Fitting a nanobody to the loops and helices of a mycobacterial helix-turn-helix protein

A surface that mixes exposed backbone with aliphatic side chains sets a binder two tasks: it must replace the water around the peptide groups with hydrogen bonds, and it must cover the neighbouring nonpolar groups without crowding them. The site studied here, on an HTH cro/C1-type domain-containing protein from Mycobacterium, posed both. All structures and effects on binding were computed, and none was measured.

The target sequence was: MAQLEPSHPATTYFAERLQELASTTNVRTHDDSGQVRKMTPLRLQKLLKEQAPDLPVSQTQIYRYYHGEAAPRLDVVWELAHLLGVSPRAFLPE

The starting nanobody sequence was: QVQLQESGGGLVAAGGSLRLSCAASGNTSSIQTYGWYRQAPGKERELVASININDVTRYADSVKGRFTISRDNAKNTVYLAMASLKPEDTAVYYCAAAEGLIFPRYWGSASDYDYWGQGTQVTVSS

The two are predicted to dock like this:
Amino acid sequence: MAQLEPSHPATTYFAERLQELASTTNVRTHDDSGQVRKMTPLRLQKLLKEQAPDLPVSQTQIYRYYHGEAAPRLDVVWELAHLLGVSPRAFLPE
Amino acid sequence: QVQLQESGGGLVAAGGSLRLSCAASGNTSSIQTYGWYRQAPGKERELVASININDVTRYADSVKGRFTISRDNAKNTVYLAMASLKPEDTAVYYCAAAEGLIFPRYWGSASDYDYWGQGTQVTVSS
């Protein structure tokens, strides 16, 4: 029946906001031809690694954040917010 | 293609205020970041303020507390409200727009902006 425990509402909210923000975000990556591209989980992970190399966030972790399977640490939340052009508060309900 | 047209520049006494406007036309739905640059005679062009599609703003230290960037989405217009103007604010001010977000580490990079206006002169007399 309950194969997985329900995610905490905050983890679910984070995932929904992350997906929503990424789906409307375009970015210029500086290791491509300089073209503007849509944000993807893999592109977000790569940009996070460039922006904050001391934060070891794997490709697997980014997908877990997208699917509500894990909540990121506050430092990861901070850096993700800056990459997506929002306040960190965008990831918390009012 | 996006076209940007600045207005609102002019001559103002030190301590005065001006509001610059930048009207965007064309495929404006593709724009995710707007910026105001300035270039004084003999100096390099510098970004003084930016605003993105989520209304997050950023300012150069030299204008913080005195300048305010804002936008009116319905009018496709970006504003720069300049207060407490100083002679060192004298420059040509350019509106710029980018089709993507600009990361904090690349904040002042002009090459990340895809479209530019022709500029409007702001002169602050002492």

Residues were numbered sequentially along each chain, without an antibody numbering scheme. Every mutation was made in the nanobody, and each design was built on and compared with the incumbent, the best design up to that point.

With Gln32→Tyr + Arg105→Thr, predicted affinity fell sharply. Gln32 in CDR1 had hydrogen-bonded to the backbone of target Thr24 and Asn26, and Arg105 in CDR3 to that of target Glu50. The variant could not be placed reliably, so the loss of these bonds was only a plausible cause, and neither mutation could be singled out.

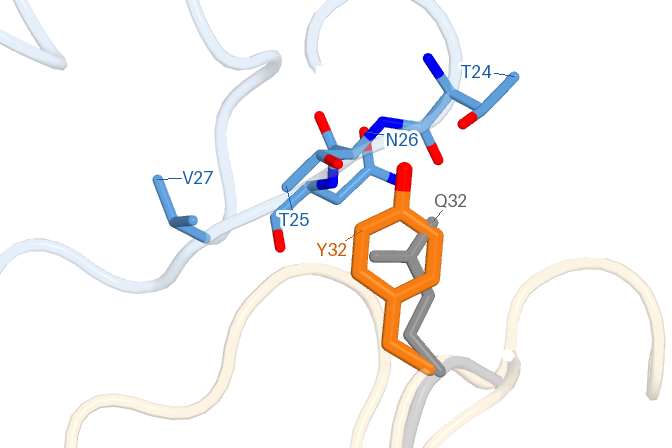
Gln32→Tyr is laid onto the earlier pose beside target Thr24 to Val27, with the old side chain gray, the new one orange and target residues blue. Here and below, any dashes link polar atoms that lie close in one sampled model; the text counts only contacts that most of the models share.

Asn54→Phe + Leu101→Phe ranked far lower than the incumbent. Asn54 in CDR2 had bonded to the backbone of target Gly85, while Leu101 in CDR3 had rested on target Thr25 and Leu84 and paired its backbone with that of Asn26. No dependable pose emerged. A phenyl ring cannot reproduce an amide's hydrogen bond, and the added bulk may also have interfered.

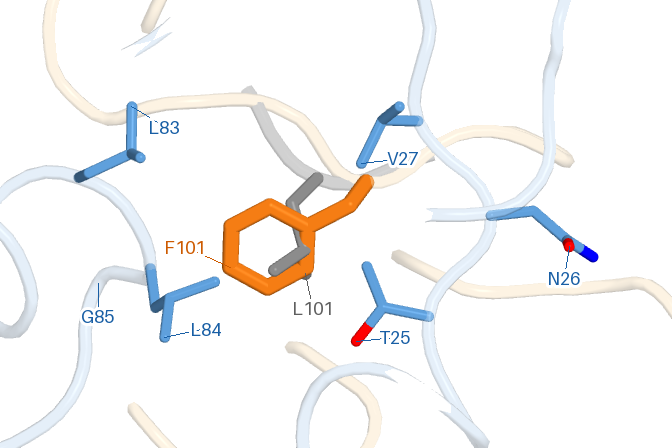
Leu101→Phe is shown with target Thr25 to Val27 and Leu83 to Gly85.

Leu101→Tyr + Arg105→Leu was much less likely to bind, by the model. It put a polar aromatic ring where leucine had met target Thr25 and Leu84, and removed the arginine that reached target Glu50. The complex was too uncertain to show which mattered more.

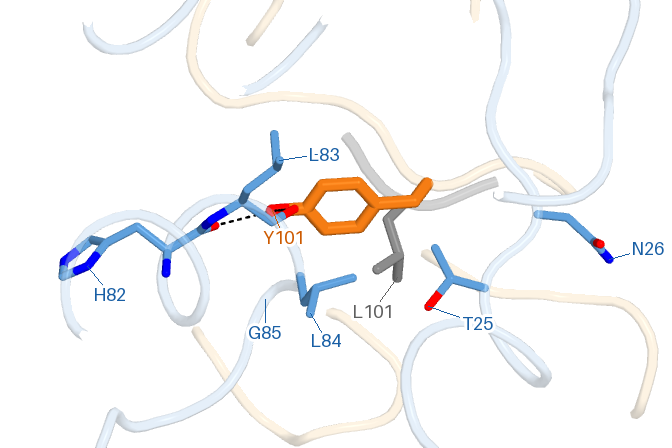
Leu101→Tyr is shown with target Thr25, Asn26 and His82 to Gly85.

Asp112→Trp left predicted affinity about the same and was not kept. This CDR3 position retained its backbone hydrogen bond and packing with target Arg28, but gave up the salt bridge to that residue and a hydrogen bond to target His30. Those interactions apparently added little, or the indole compensated for them.

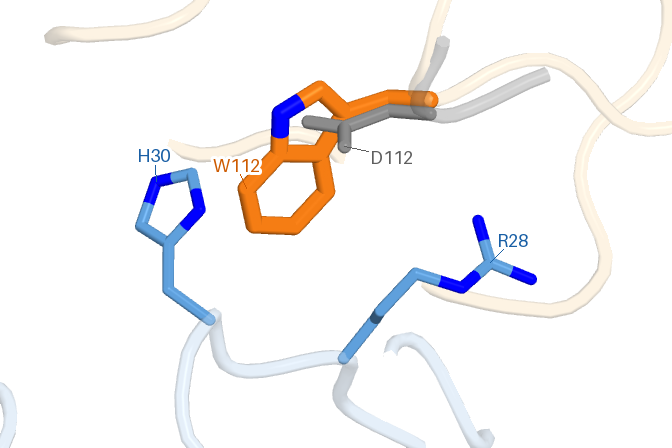
Asp112→Trp appears beside target Arg28 and His30.

Glu99→Asp ranked level with the incumbent, which stayed in place. Either acid lay against target Val36, suggesting that this CDR3 contact did not need glutamate's extra methylene.

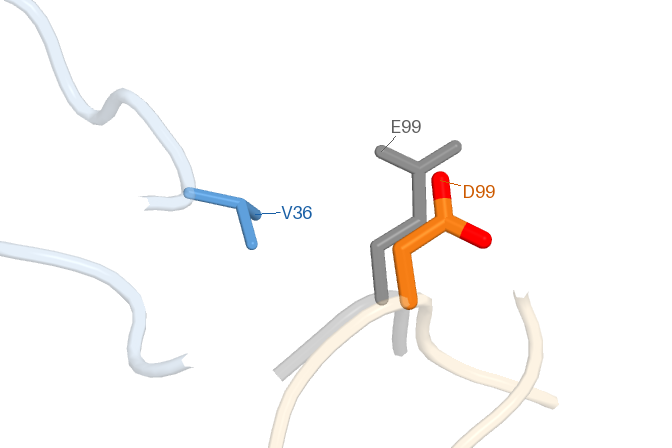
Glu99→Asp appears beside target Val36.

Leu101→Pro + Asp114→Thr was predicted to impair binding severely, and no credible complex was obtained. Proline lacks an amide hydrogen and restricts the backbone, so it may have disrupted the pairing with target Asn26. Threonine also removed the charge with which Asp114, in CDR3, had formed a salt bridge to target Arg28.

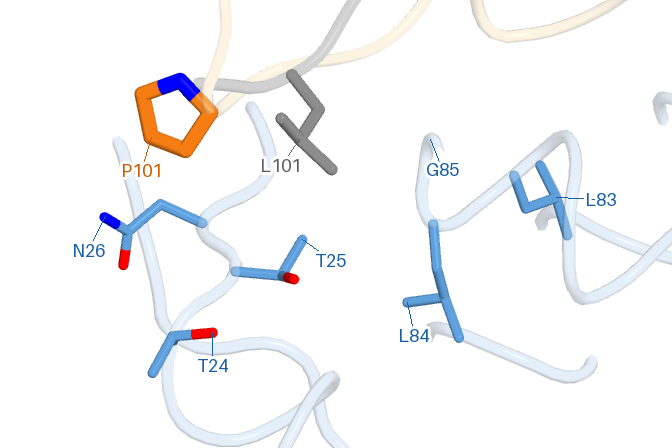
Leu101→Pro is shown with target Thr24 to Asn26 and Leu83 to Gly85.

For Val56→Thr + Leu101→Pro, predicted affinity fell steeply and the pose was unresolved. Val56 in CDR2 had made a nonpolar contact with target Val86, which a hydroxyl might suit less well. Proline, shared with the preceding design, was the likelier cause, although it was never tested alone.

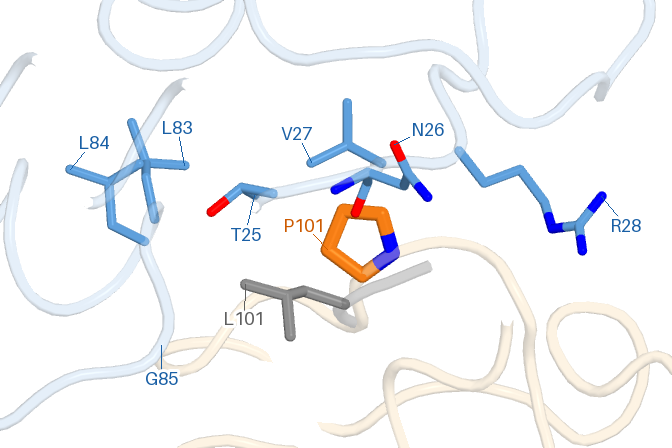
Leu101→Pro is superimposed on the earlier pose near target Thr25 to Arg28 and Leu83 to Gly85.

Gly100→Ala was predicted to improve binding, and this design became the incumbent. Glycine in CDR3 had only grazed target Asn26, Val27 and Val36, whereas alanine packed against them. Its methyl group probably filled a small gap and may have steadied the loop. The gain came despite loss of the salt bridge between binder Asp112 and target Arg28.

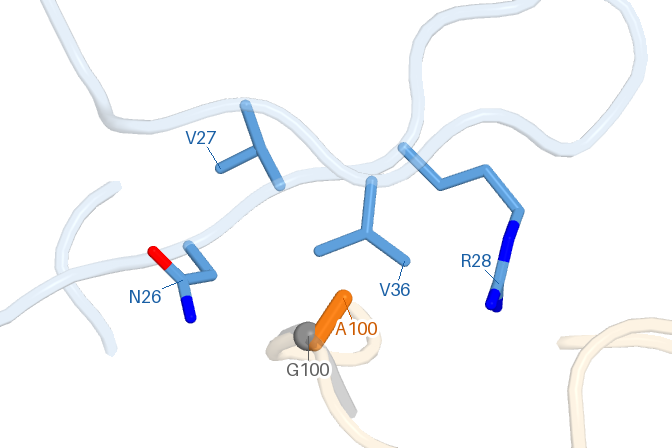
Gly100→Ala is shown with target Asn26, Val27, Arg28 and Val36.

Asn52→Tyr ranked far lower. The CDR2 asparagine had hydrogen-bonded to the backbone of target Gly85. Tyrosine was perhaps too large for so close an approach, though there was no trustworthy pose to confirm this.

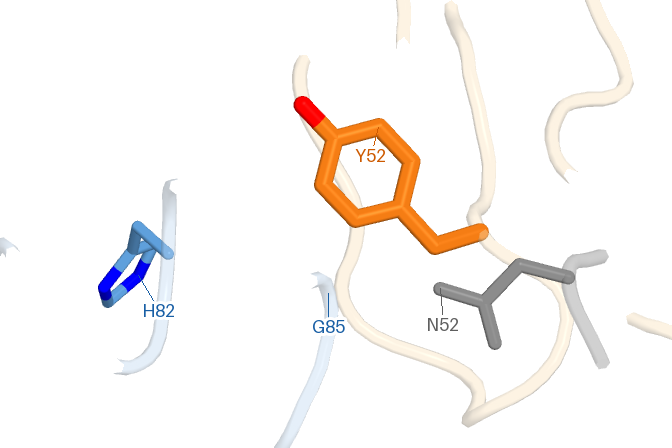
Asn52→Tyr appears near target His82 and Gly85.

Ala100→Leu + Phe103→Leu made binding much less likely, by the model, and left the arrangement of the complex uncertain. Leucine may have overfilled the space that alanine occupied by target Asn26, Val27 and Val36. However, the design also removed the CDR3 ring that had covered target Val27, Leu47 and Leu83.

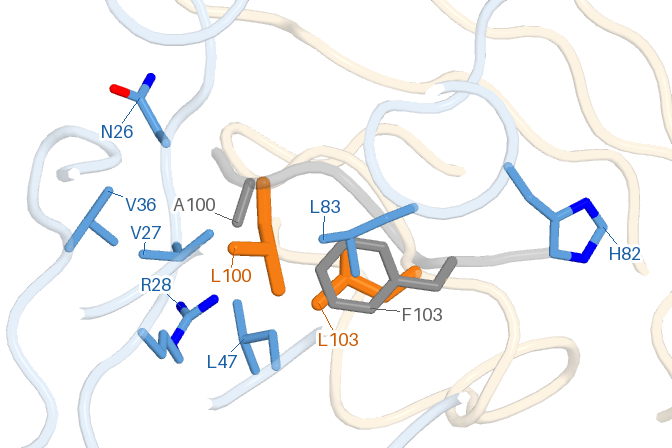
Ala100→Leu + Phe103→Leu is shown with target residues including Asn26, Val27, Val36, Leu47 and Leu83.

With Leu101→Phe alone, predicted affinity fell. Phenylalanine preserved the contacts with target Thr25, Asn26 and Leu84, and neighbouring CDR3 residues gained some packing. In CDR2, however, Asn52 and Asn54 lost their bonds to target Gly85, and Val56 left target Val86. The ring seemed to fit at the cost of displacing another loop.

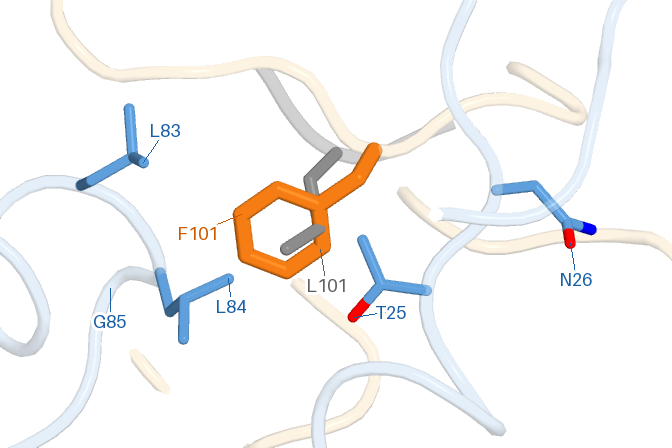
Leu101→Phe is drawn among target Thr25, Asn26 and Leu83 to Gly85.

Predicted affinity rose with Val56→Tyr + Arg105→Lys, and both mutations were carried forward. Where valine had touched only target Val86, tyrosine lay along Gly85, Val86 and Ser87 and hydrogen-bonded to His82. Arg105, which in the incumbent formed a salt bridge with target Glu79, gave way to a lysine that scarcely reached target Glu50. These contacts pointed to the tyrosine, without isolating its effect.

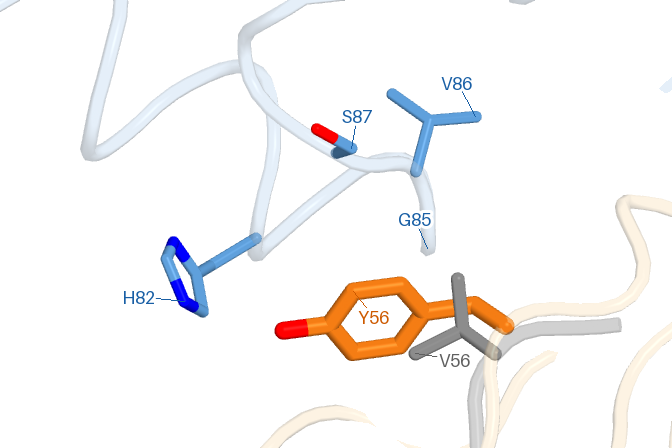
Val56→Tyr is shown with target His82 and Gly85 to Ser87.

Asn52→Thr + Leu101→Met made no appreciable difference to the ranking and was not adopted. Threonine maintained the hydrogen bond to target Gly85. Methionine reproduced leucine's contacts and also reached that glycine, although other CDR3 contacts with target Asn26 and Met39 lapsed. A small polar residue and a flexible nonpolar one thus seemed acceptable substitutes.

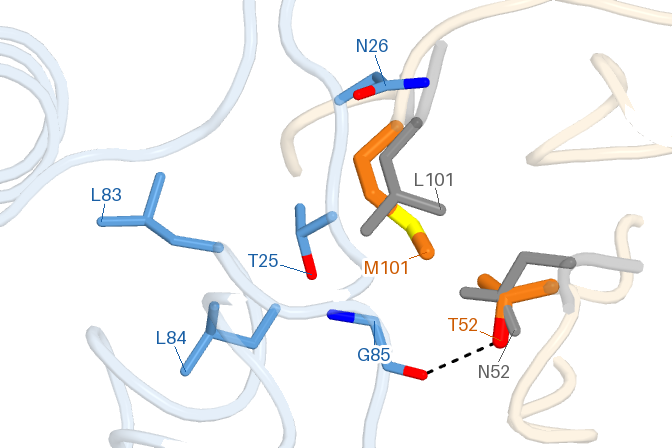
Asn52→Thr + Leu101→Met is shown with target Thr25, Asn26 and Leu83 to Gly85.

Tyr56→Gln was predicted to impair binding. Glutamine still touched target Gly85, but lost the bond to His82 and the packing against Val86 and Ser87. This single mutation supported a contribution from tyrosine, whose broad ring and terminal hydroxyl a flexible amide apparently could not replace.

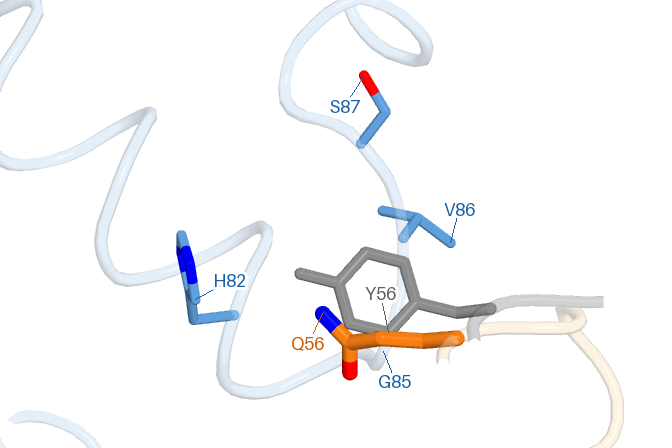
Tyr56→Gln appears beside target His82 and Gly85 to Ser87.

Ile53→Lys + Phe103→Leu ranked higher and became the incumbent. Isoleucine in CDR2 had hardly met target Thr24, whereas lysine packed against it and hydrogen-bonded to its backbone and side chain. Leu103 kept the contact with target Leu47 but gave up Val27, Met39 and Leu83. Meanwhile, binder Pro104 reached target Leu83 and binder Asn54 regained its bond to target Gly85. Neither mutation could be credited alone, but the tolerance of Leu103 here implicated Leu100 in the earlier pairing.

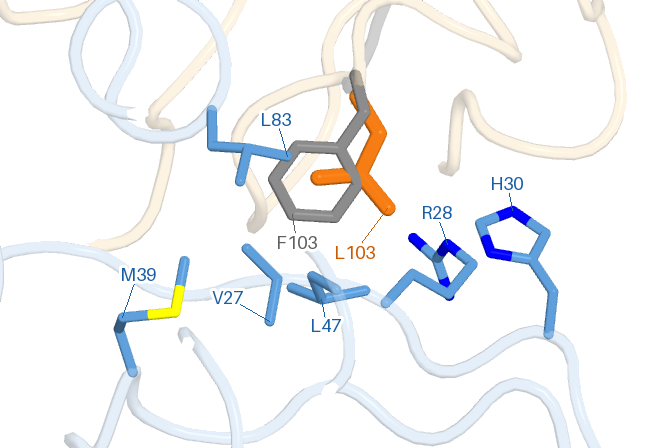
Phe103→Leu is shown with target Val27, Arg28, His30, Met39, Leu47 and Leu83.

Asn54→Leu was less likely to bind, by the model. Asparagine had bonded to the backbone of target Leu84 and Gly85, which leucine's side chain could not do, and the replacement merely brushed target Leu21 and Val86. Binder Tyr56 also lost its bond to target His82, suggesting that the amide helped to seat CDR2.

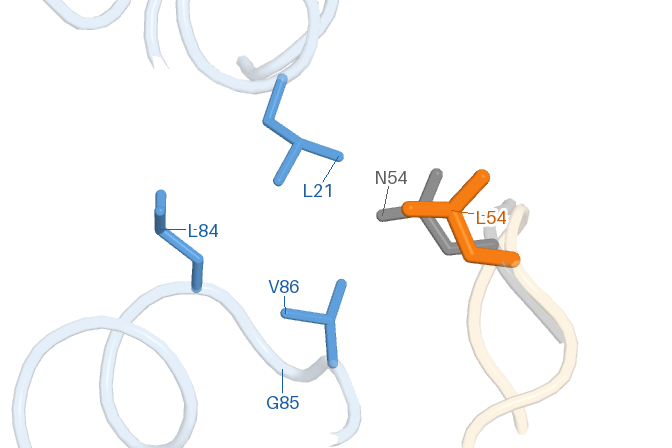
Asn54→Leu is drawn near target Leu21 and Leu84 to Val86.

Lys53→Tyr + Leu101→Phe caused a large fall in predicted affinity. Both residues nevertheless broadened their contacts: tyrosine bonded to target Leu21 and Thr25 as well as Thr24, and phenylalanine added target Leu83 and Gly85. Yet binder Asn54 and Tyr56 lost their hydrogen bonds to the target. This echoed the disturbance of CDR2 by Phe101 alone, although the contacts did not fully explain the size of the fall.

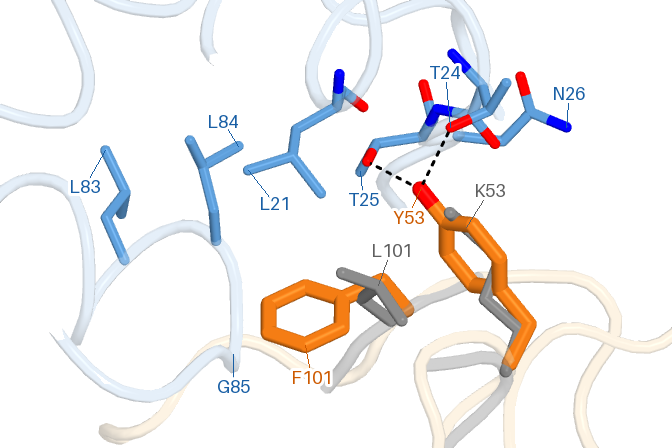
Lys53→Tyr + Leu101→Phe is shown with target Leu21, Thr24 to Asn26 and Leu83 to Gly85.

Asn52→Val + Leu103→Gly ranked lower. Valine touched target Gly85 without hydrogen-bonding to it, and glycine gave up the contact with target Leu47. Binder Asn54 also lost its bonds to the target backbone. Either mutation could have been responsible, and new contacts with target Arg28 and Glu50 evidently did not compensate.

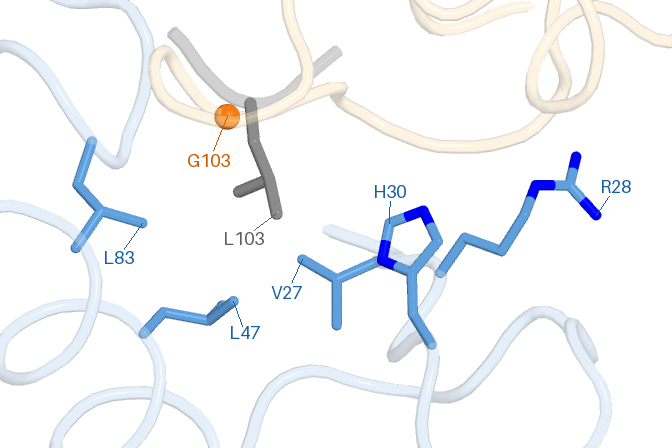
Leu103→Gly is shown with target Val27, Arg28, His30, Leu47 and Leu83.

With Glu99→Ser, predicted affinity was essentially unchanged, and the incumbent was retained. Glutamate by then made only glancing contact with target Asn26 and Val36. Serine formed a hydrogen bond to target Asn26 through its own backbone, with no evident benefit.

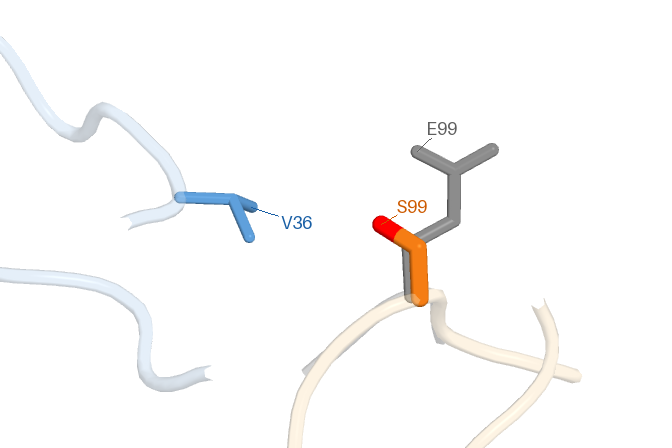
Glu99→Ser appears beside target Val36.

The best design overall carried Ile53→Lys + Val56→Tyr + Gly100→Ala + Phe103→Leu + Arg105→Lys. It ranked far higher than the starting nanobody, and its interface was predicted with confidence.

Its sequence was: QVQLQESGGGLVAAGGSLRLSCAASGNTSSIQTYGWYRQAPGKERELVASINKNDYTRYADSVKGRFTISRDNAKNTVYLAMASLKPEDTAVYYCAAAEALILPKYWGSASDYDYWGQGTQVTVSS

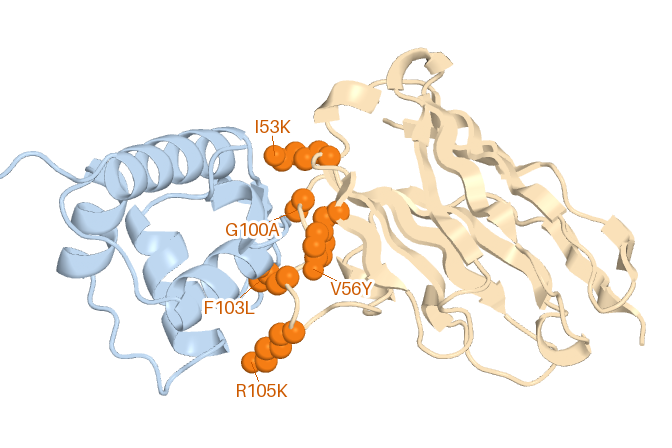
The whole final complex is shown with the target pale blue, the binder pale orange and the side chains that differ from the start as orange spheres.

Taken together, the predictions favored a binder that satisfied the target's backbone at Thr24 to Asn26 and at Leu84 and Gly85. In CDR2, this meant compact hydrogen-bonding side chains at 52 (asparagine, or apparently threonine) and 54 (asparagine), and a tyrosine at 56 lying along the target loop and reaching His82. Lys53, bonded to target Thr24, was favored in combination with Leu103 against target Leu47. In CDR3, the preferred residues also included alanine at 100 and a nonaromatic hydrophobic residue, leucine or methionine, at 101, with its backbone paired to target Asn26. Binder Gln32 and Asp114 kept their polar contacts but were never varied alone, while positions 99 and 112 tolerated the substitutions tried.

The predictions argued against aromatic residues at binder positions 52 and 101, nonpolar replacements at 54 and, less directly, proline at 101 and bulk at 100. Added local packing was not favored when it came at the expense of the hydrogen bonds between CDR2 and the target.